# Nanobody mutations against an ArsR family regulator

The target is an ArsR family transcriptional regulator from Archaeoglobaceae.

Target sequence: MREVIRMFVRDLDLIRFIEGNNGICISDVARRLKMPYSTAYVKVHRLEKAGLLDFEYVSGKKTIKLTETAIELIQALEMIEREKKELKH

Starting nanobody, numbered sequentially along the chain: QVQLQESGGGLVQAGESLRLSCAASGGVSSIDIMGWFRQAPGKEREFVASILVRNGDSYAMDFVKGRFTISRDNSKNTLYLQMNSLKPEDTAVYYCAAKDLDVEGDDNEPFAYWGQGTQVTVSS

Predicted starting complex, target first:
Amino acid sequence: MREVIRMFVRDLDLIRFIEGNNGICISDVARRLKMPYSTAYVKVHRLEKAGLLDFEYVSGKKTIKLTETAIELIQALEMIEREKKELKH
Amino acid sequence: QVQLQESGGGLVQAGESLRLSCAASGGVSSIDIMGWFRQAPGKEREFVASILVRNGDSYAMDFVKGRFTISRDNSKNTLYLQMNSLKPEDTAVYYCAAKDLDVEGDDNEPFAYWGQGTQVTVSS
């Protein structure tokens, strides 16, 4: 299995933040998650290299979006969590 | 191990230009991001600009935007910082830095490889 799943799990909080916030850029990540710009820059590009996010230009602004791979991993995680809750009942 | 060596610093008058260079050697094929930081006396080191090795996409912080341009020569593994319209507040030691995105880093120090720095002094 590739490193993609490991990076997904490690950066899940950032991935969920991006999922909830369309049209954001790296400076928004830095500001809203209260980290230095250089840290946000590295984290975002690490996820892009892993195939978990892409960039899209909207009105000349470089914005962040999740890839299909990231969306599928989120959906798989949600199915596992629902199954665990159902088994408890 | 990646080694980084800056050059091109010096003393200049306000309004003048300088071009900094950073020669990279060693395991350079693994480097994804190169960038420039600076540290003025008594201040914390601050991020200035960065470039993606794979496609040349670059970013500069607002405090230097329009004045500084980052670029890279792939054939020489050399990073540049063209600094125009220099101001006394640009006085600092300038550091070249590099990151292999496949190597996990510290959130407090996201870049892993650093040069020794080159002094830039801008007199009024």

All structures and binding effects described here are computed predictions, not measurements.

## P110G

P110G, in CDR3, is predicted to be severely damaging relative to the starting design. The binder's Pro110 rests against the target's Ser38, Thr39 and Val42, whereas the glycine variant has no reliably modelled binding position. Losing the ring removes packing surface and frees the backbone, which this version of the loop may be unable to afford. The starting design remains the running best.

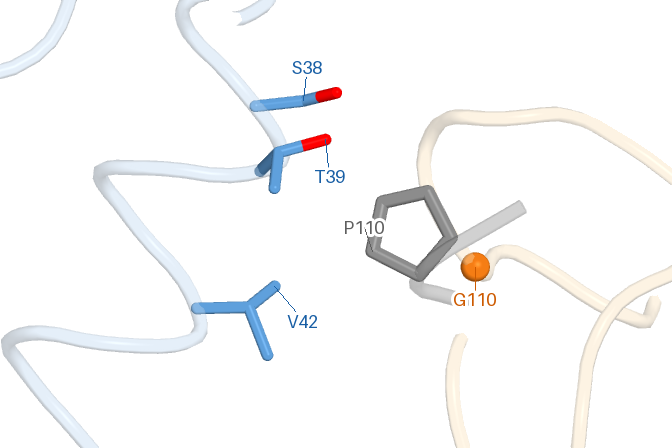
P110G beside target Ser38, Thr39 and Val42, with the old side chain in gray, the new residue in orange and the target's residues in blue. Only one of the repeated predictions is pictured each time, with dashes for its possible hydrogen bonds; some don't hold up in repeat predictions, and the text doesn't count them.

## D107T

Predicted binding is greatly reduced by D107T, also in CDR3. The binder's Asp107 touches target Thr39, makes a backbone hydrogen bond to it and forms a salt bridge with target Lys43. Neutral, branched threonine cannot keep the charge pairing and may also disturb the loop. The variant's placement is too uncertain to separate these effects, and Asp107 stays.

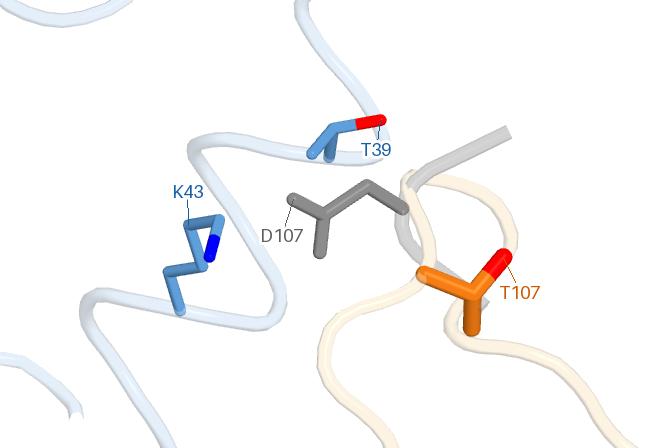
D107T near target Thr39 and Lys43, with the variant laid onto the earlier design's pose.

## S50N

The CDR2 variant S50N is predicted to bind much worse. The binder's Ser50 lies against target Tyr41 and hydrogen-bonds to it. Asparagine can also make hydrogen bonds, yet no dependable complex emerges, suggesting that its larger amide does not fit where the hydroxyl does. The mutation is dropped.

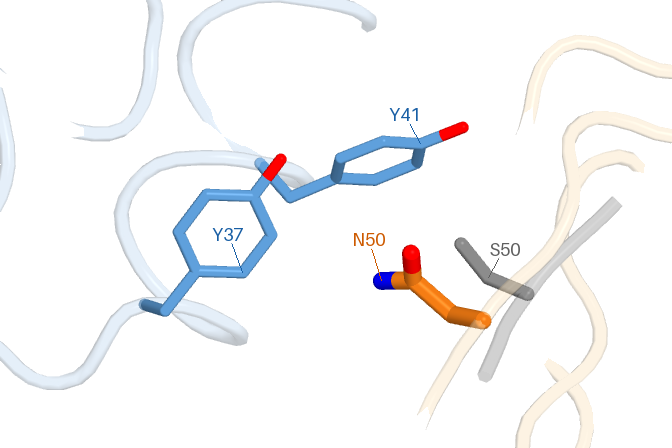
S50N with target Tyr37 and Tyr41.

## S50M

S50M is predicted to be strongly deleterious. Methionine gives up serine's hydrogen bond to target Tyr41, and the binder again cannot be placed with confidence. Since a polar and a nonpolar replacement both fare poorly, limited space is a plausible shared cause. Ser50 is retained.

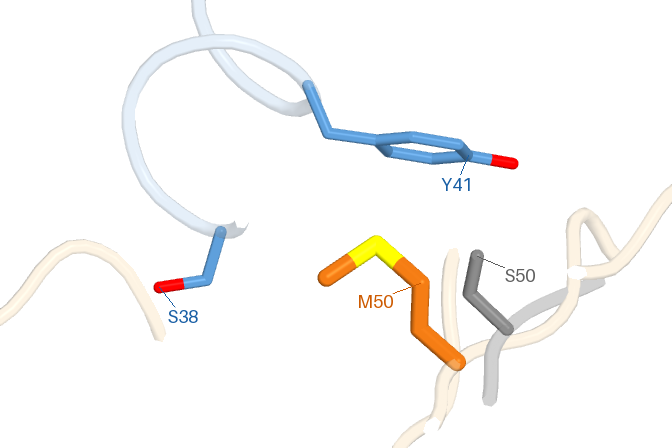
S50M with target Ser38 and Tyr41.

## K99V

K99V, at the start of CDR3, is predicted to boost binding. Both lysine and valine contact the target's Val42, and the binder's Ile33 now also reaches target His45. Valine probably suits this nonpolar partner better because it supplies a compact greasy surface without bringing an unpaired charge into the interface. This variant becomes the running best.

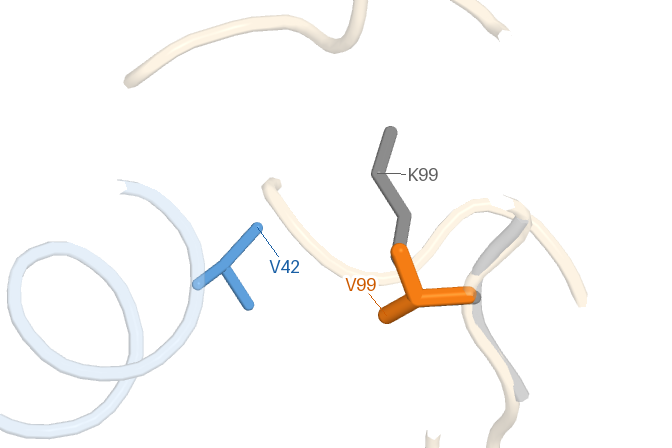
K99V next to target Val42.

## D32E

In CDR1, D32E is predicted to diminish binding sharply. The binder's Asp32 lies against target Lys49 and forms a salt bridge with it, while the longer glutamate pairs with target Arg46 instead.

The effects spread. Binder Ile33 trades target His45 for Val42, binder Leu101 also leaves His45, and binder Asp57 loses its salt bridge to target Lys62. Keeping the charge is apparently insufficient when the reach changes, so Asp32 stays.

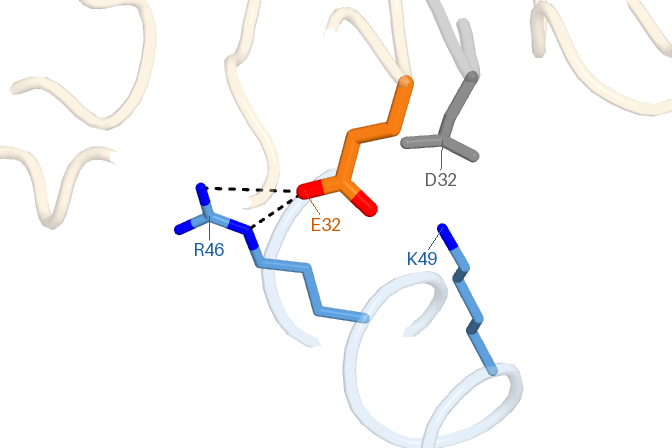
D32E with target Arg46 and Lys49.

## R54K

Predicted binding is essentially unchanged by R54K in CDR2. Lysine preserves arginine's salt bridge to target Glu48, as might be expected of another long, positive side chain. Binder Leu52 gains contact with target Tyr41, and binder Leu101 gains a backbone hydrogen bond to target Arg46, but these bring no clear advantage. The running best keeps Arg54.

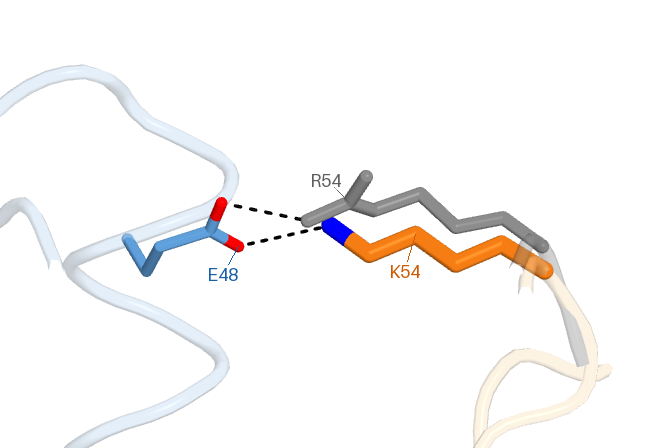
R54K beside target Glu48.

## V103I

V103I, in CDR3, is predicted to be neutral. The binder's Val103 has no consistent partner, and isoleucine only grazes target Arg10. Neighboring binder Glu104 loses its salt bridge to that arginine without an evident cost, suggesting that this edge of the interface is forgiving. The mutation is not carried forward.

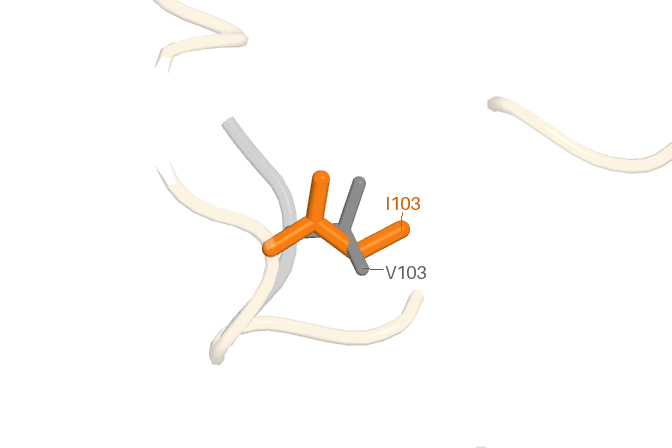
V103I, with no target residue close enough to be drawn.

## L101F

The CDR3 mutation L101F is predicted to be advantageous. The binder's Leu101 sits against the target's His45, Arg46 and Lys49. Phenylalanine keeps those partners and extends to Val42. Its broad ring probably covers this helix face better, since the long stems of arginine and lysine offer nonpolar surface despite their charged tips.

Elsewhere, binder Ile33 shifts from target His45 to Val42, binder Tyr59 meets target Tyr41, and binder Asp107 settles against target Lys43. Binder Asp32 packs less against target Lys49 but keeps the salt bridge, while binder Asp57 loses its bridge to target Lys62. The running best now carries K99V and L101F.

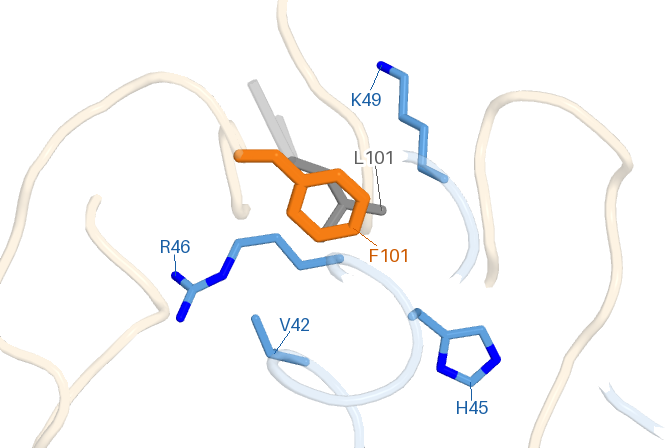
L101F among target Val42, His45, Arg46 and Lys49.

## V28I, V103I and A112D

Together, V28I in CDR1 and V103I and A112D in CDR3 are predicted to be tolerated, with no clear gain. Binder positions 28 and 112 make no lasting target contact before or after, which may explain the indifference. Position 103 goes from brushing target Arg10 to making a backbone hydrogen bond with it. Binder Leu52 gains target Tyr41, while binder Phe101 loses target Val42. The running best is unchanged.

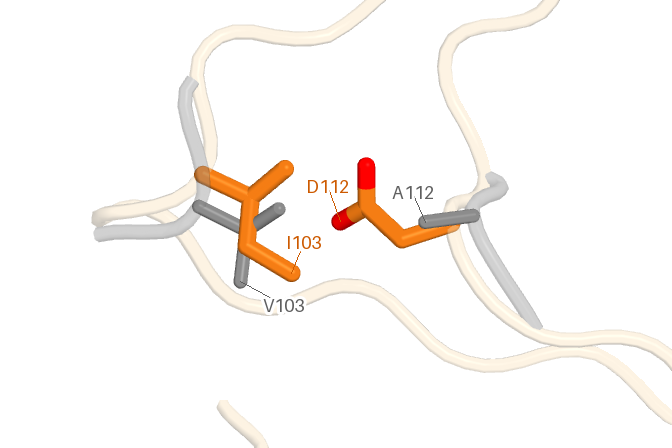
V103I and A112D, with no target residue close enough to be drawn.

## D32L, F101Y and V103Y

The variant combining D32L, F101Y and V103Y is predicted to bind far worse. Binder Leu32 touches target Arg46 and Lys49 but cannot form aspartate's salt bridge. Binder Tyr101 keeps Arg46 and Lys49, yet abandons target Val42 and His45 for Glu3 and Met7. Binder Tyr103 makes a backbone hydrogen bond to target Arg10, and binder Asp107 no longer packs against target Lys43.

The lost charge pair and the displaced ring are both plausible causes, but their effects cannot be separated here. The whole set is discarded.

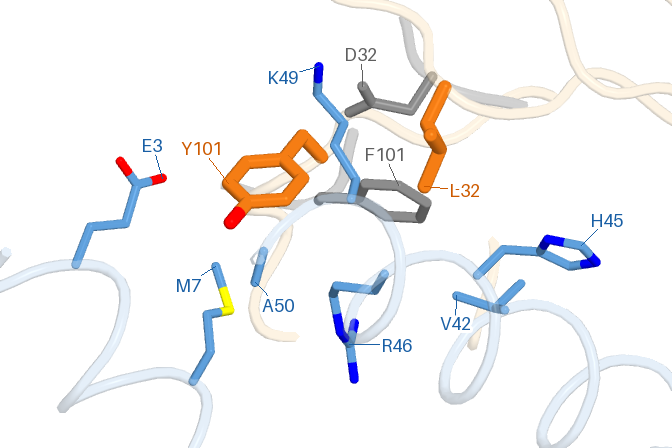
F101Y and D32L with target Glu3, Met7, Val42, His45, Arg46, Lys49 and Ala50.

## D32I

On its own, D32I is predicted to be highly damaging. The salt bridge to target Lys49 disappears, and the binder is modelled in a different pose, with Ile32 against target Lys84 and Leu87. Every replacement tried at binder position 32 loses the Lys49 pairing and belongs to a much poorer variant, suggesting that aspartate helps fix the binder's position. Asp32 is kept.

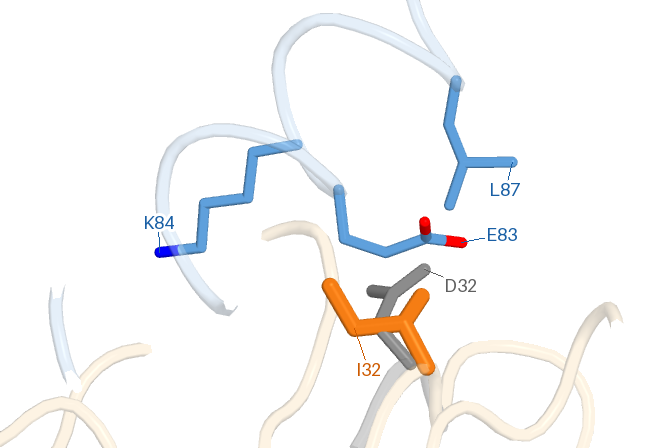
D32I with target Glu83, Lys84 and Leu87, with the old binder laid onto the new pose.

## D57E, P110G and A112D

Predicted binding is improved by the combination of D57E, P110G and A112D. In CDR2, the binder's Asp57 only skims target Tyr41, whereas the longer Glu57 reaches a salt bridge with target Lys62. Binder position 112 still has no steady partner.

CDR3 also changes its contacts. Binder Gly110 exchanges proline's packing on target Thr39 and Val42 for a backbone hydrogen bond to Thr39. Binder Glu109 and Val103 gain backbone hydrogen bonds to target Ser38 and Arg10, respectively, and binder Phe111 gains contact with Ser38. In return, binder Phe101 leaves target Val42, and binder Asp107 loses both its packing and its salt bridge with target Lys43.

P110G alone was predicted to be very harmful in the starting design, so its effect seems to depend on the surrounding sequence. Flexibility may now let the loop settle differently, but no single mutation can be credited. All three join the running best.

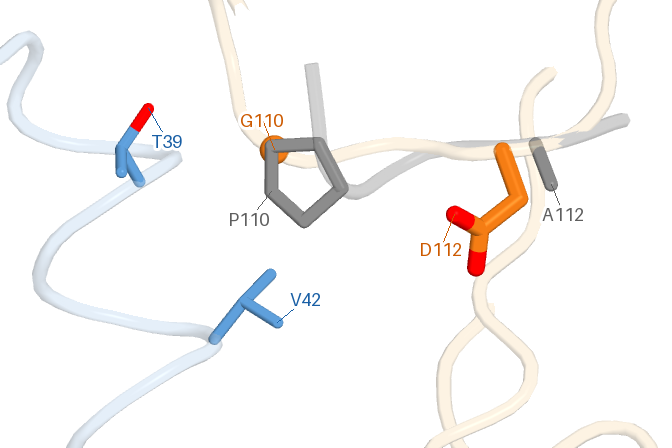
P110G and A112D with target Thr39 and Val42.

## I33V

I33V, in CDR1, leaves predicted binding about the same. The binder's Ile33 contacts target Tyr41 and Val42, while the shorter valine makes only glancing contact with Tyr41. Binder Phe101 regains Val42, perhaps making up for the lost packing. The running best keeps Ile33.

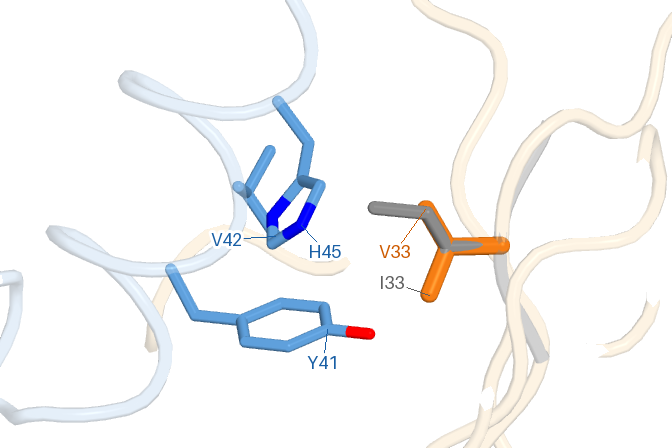
I33V near target Tyr41, Val42 and His45.

## L52K, Y59S and V103I

L52K and Y59S in CDR2, together with V103I, are predicted to diminish binding greatly. The binder's Leu52 contacts target Tyr41 and His45. Lysine keeps His45 and adds a salt bridge to target Glu48, but loses Tyr41. The binder's Tyr59 spans target Tyr37 and Tyr41, whereas serine retains only Tyr41. Position 103 keeps its backbone hydrogen bond to target Arg10.

Because V103I was tolerated earlier, the thinner packing over the target's tyrosines is the likelier cause, and the new charge pair does not appear to offset it. These mutations are not adopted.

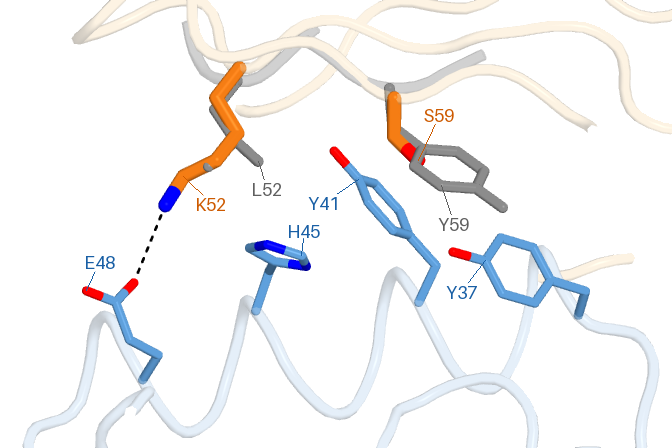
L52K and Y59S with target Tyr37, Tyr41, His45 and Glu48.

## I51M

The CDR2 mutation I51M is predicted to be neutral. Isoleucine and methionine each make only marginal contact with target Tyr41, so this exchange of nonpolar side chains probably has little to alter at the interface. The binder keeps Ile51.

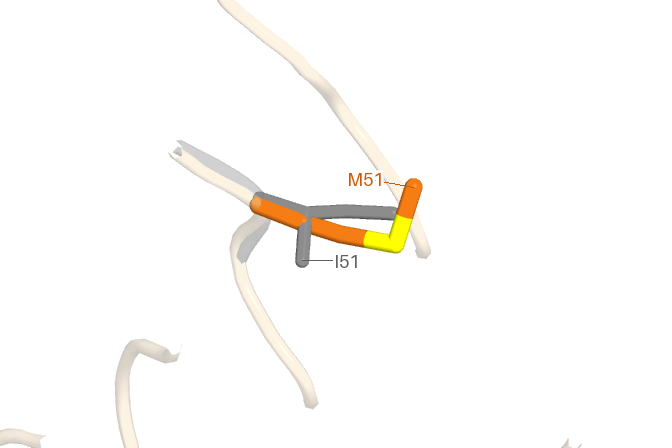
I51M, with no target residue close enough to be drawn.

## I33L, R54Q and Y59S

Combining I33L, R54Q and Y59S is predicted to be strongly deleterious. Binder Leu33 keeps target Tyr41 but loses Val42, and binder Gln54 gives up the salt bridge to target Glu48. Binder Ser59 still touches Tyr41, but offers target Tyr37 a hydrogen bond in place of ring packing. Binder Ser50 also loses its hold on Tyr41, and binder Gly110 loses its backbone hydrogen bond to target Thr39.

Both variants containing Y59S fare poorly, hinting that the ring matters, although neither isolates it. The running best stands.

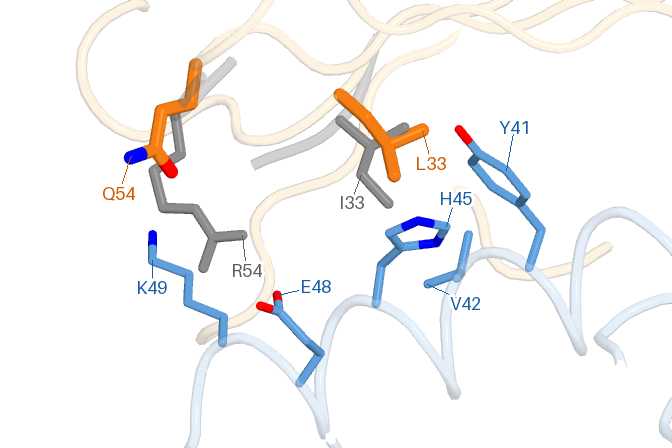
I33L and R54Q with target Tyr41, Val42, His45, Glu48 and Lys49.

## R54S

R54S is predicted to be tolerated, with little change in binding. Serine loses arginine's salt bridge to target Glu48 and finds no other regular partner. That bridge therefore seems dispensable, which makes R54Q an unlikely sole cause of the preceding result. With no gain on offer, Arg54 stays.

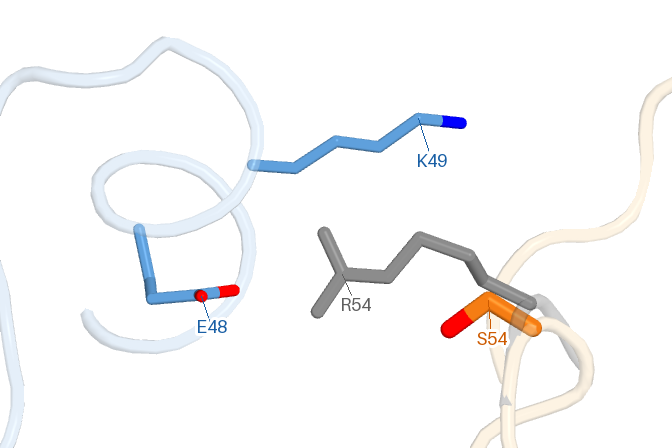
R54S near target Glu48 and Lys49.

## The final design

The best design overall carries D57E, K99V, L101F, P110G and A112D. It is predicted to bind far better than the starting nanobody, and its interface is modelled with confidence.

Final sequence: QVQLQESGGGLVQAGESLRLSCAASGGVSSIDIMGWFRQAPGKEREFVASILVRNGESYAMDFVKGRFTISRDNSKNTLYLQMNSLKPEDTAVYYCAAVDFDVEGDDNEGFDYWGQGTQVTVSS

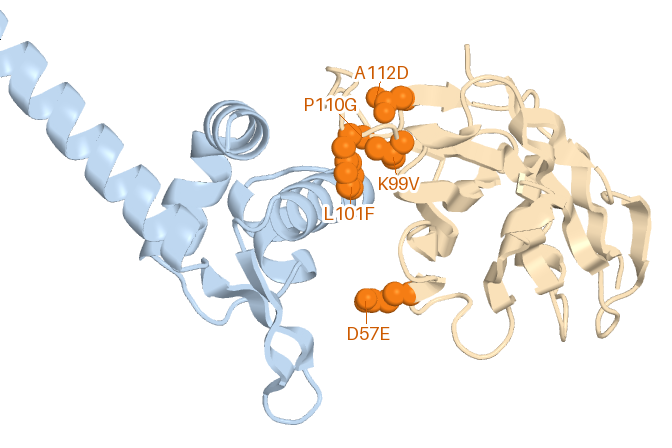
The whole final complex, with the target in pale blue, the binder in pale orange and the side chains that differ from the start as orange spheres.

## What this target wants from a binder

The predictions favor close nonpolar and aromatic coverage of the target's helical surface from Tyr37 to Lys49. On the binder, that means compact, uncharged Val99 against target Val42, and Phe101 across target His45, Arg46 and Lys49. Binder Ile33, Leu52 and Tyr59 surround target Tyr41, with small Ser50 supplying a hydrogen bond. Framework residues Phe37, Phe47 and Met61, along with Phe111 in CDR3, cover the end formed by target Tyr37 and Ser38.

Among the charged contacts, the predictions most clearly favor the binder's short Asp32 opposite target Lys49. The bridge from binder Glu57 to target Lys62, and the backbone hydrogen bonds from binder Glu109 and Gly110 to target Ser38 and Thr39, are favored only as part of a combination. Binder positions 28, 51, 54, 103 and 112 appear more permissive.

The predictions argue against enlarging Ser50, lengthening Asp32 or removing its charge, and trading packing over the target's tyrosines for polar contacts. Changes at binder positions 107 and 110 call for caution, since single mutations there were predicted to be severely damaging in the starting design, and Gly110 is favored only alongside other mutations.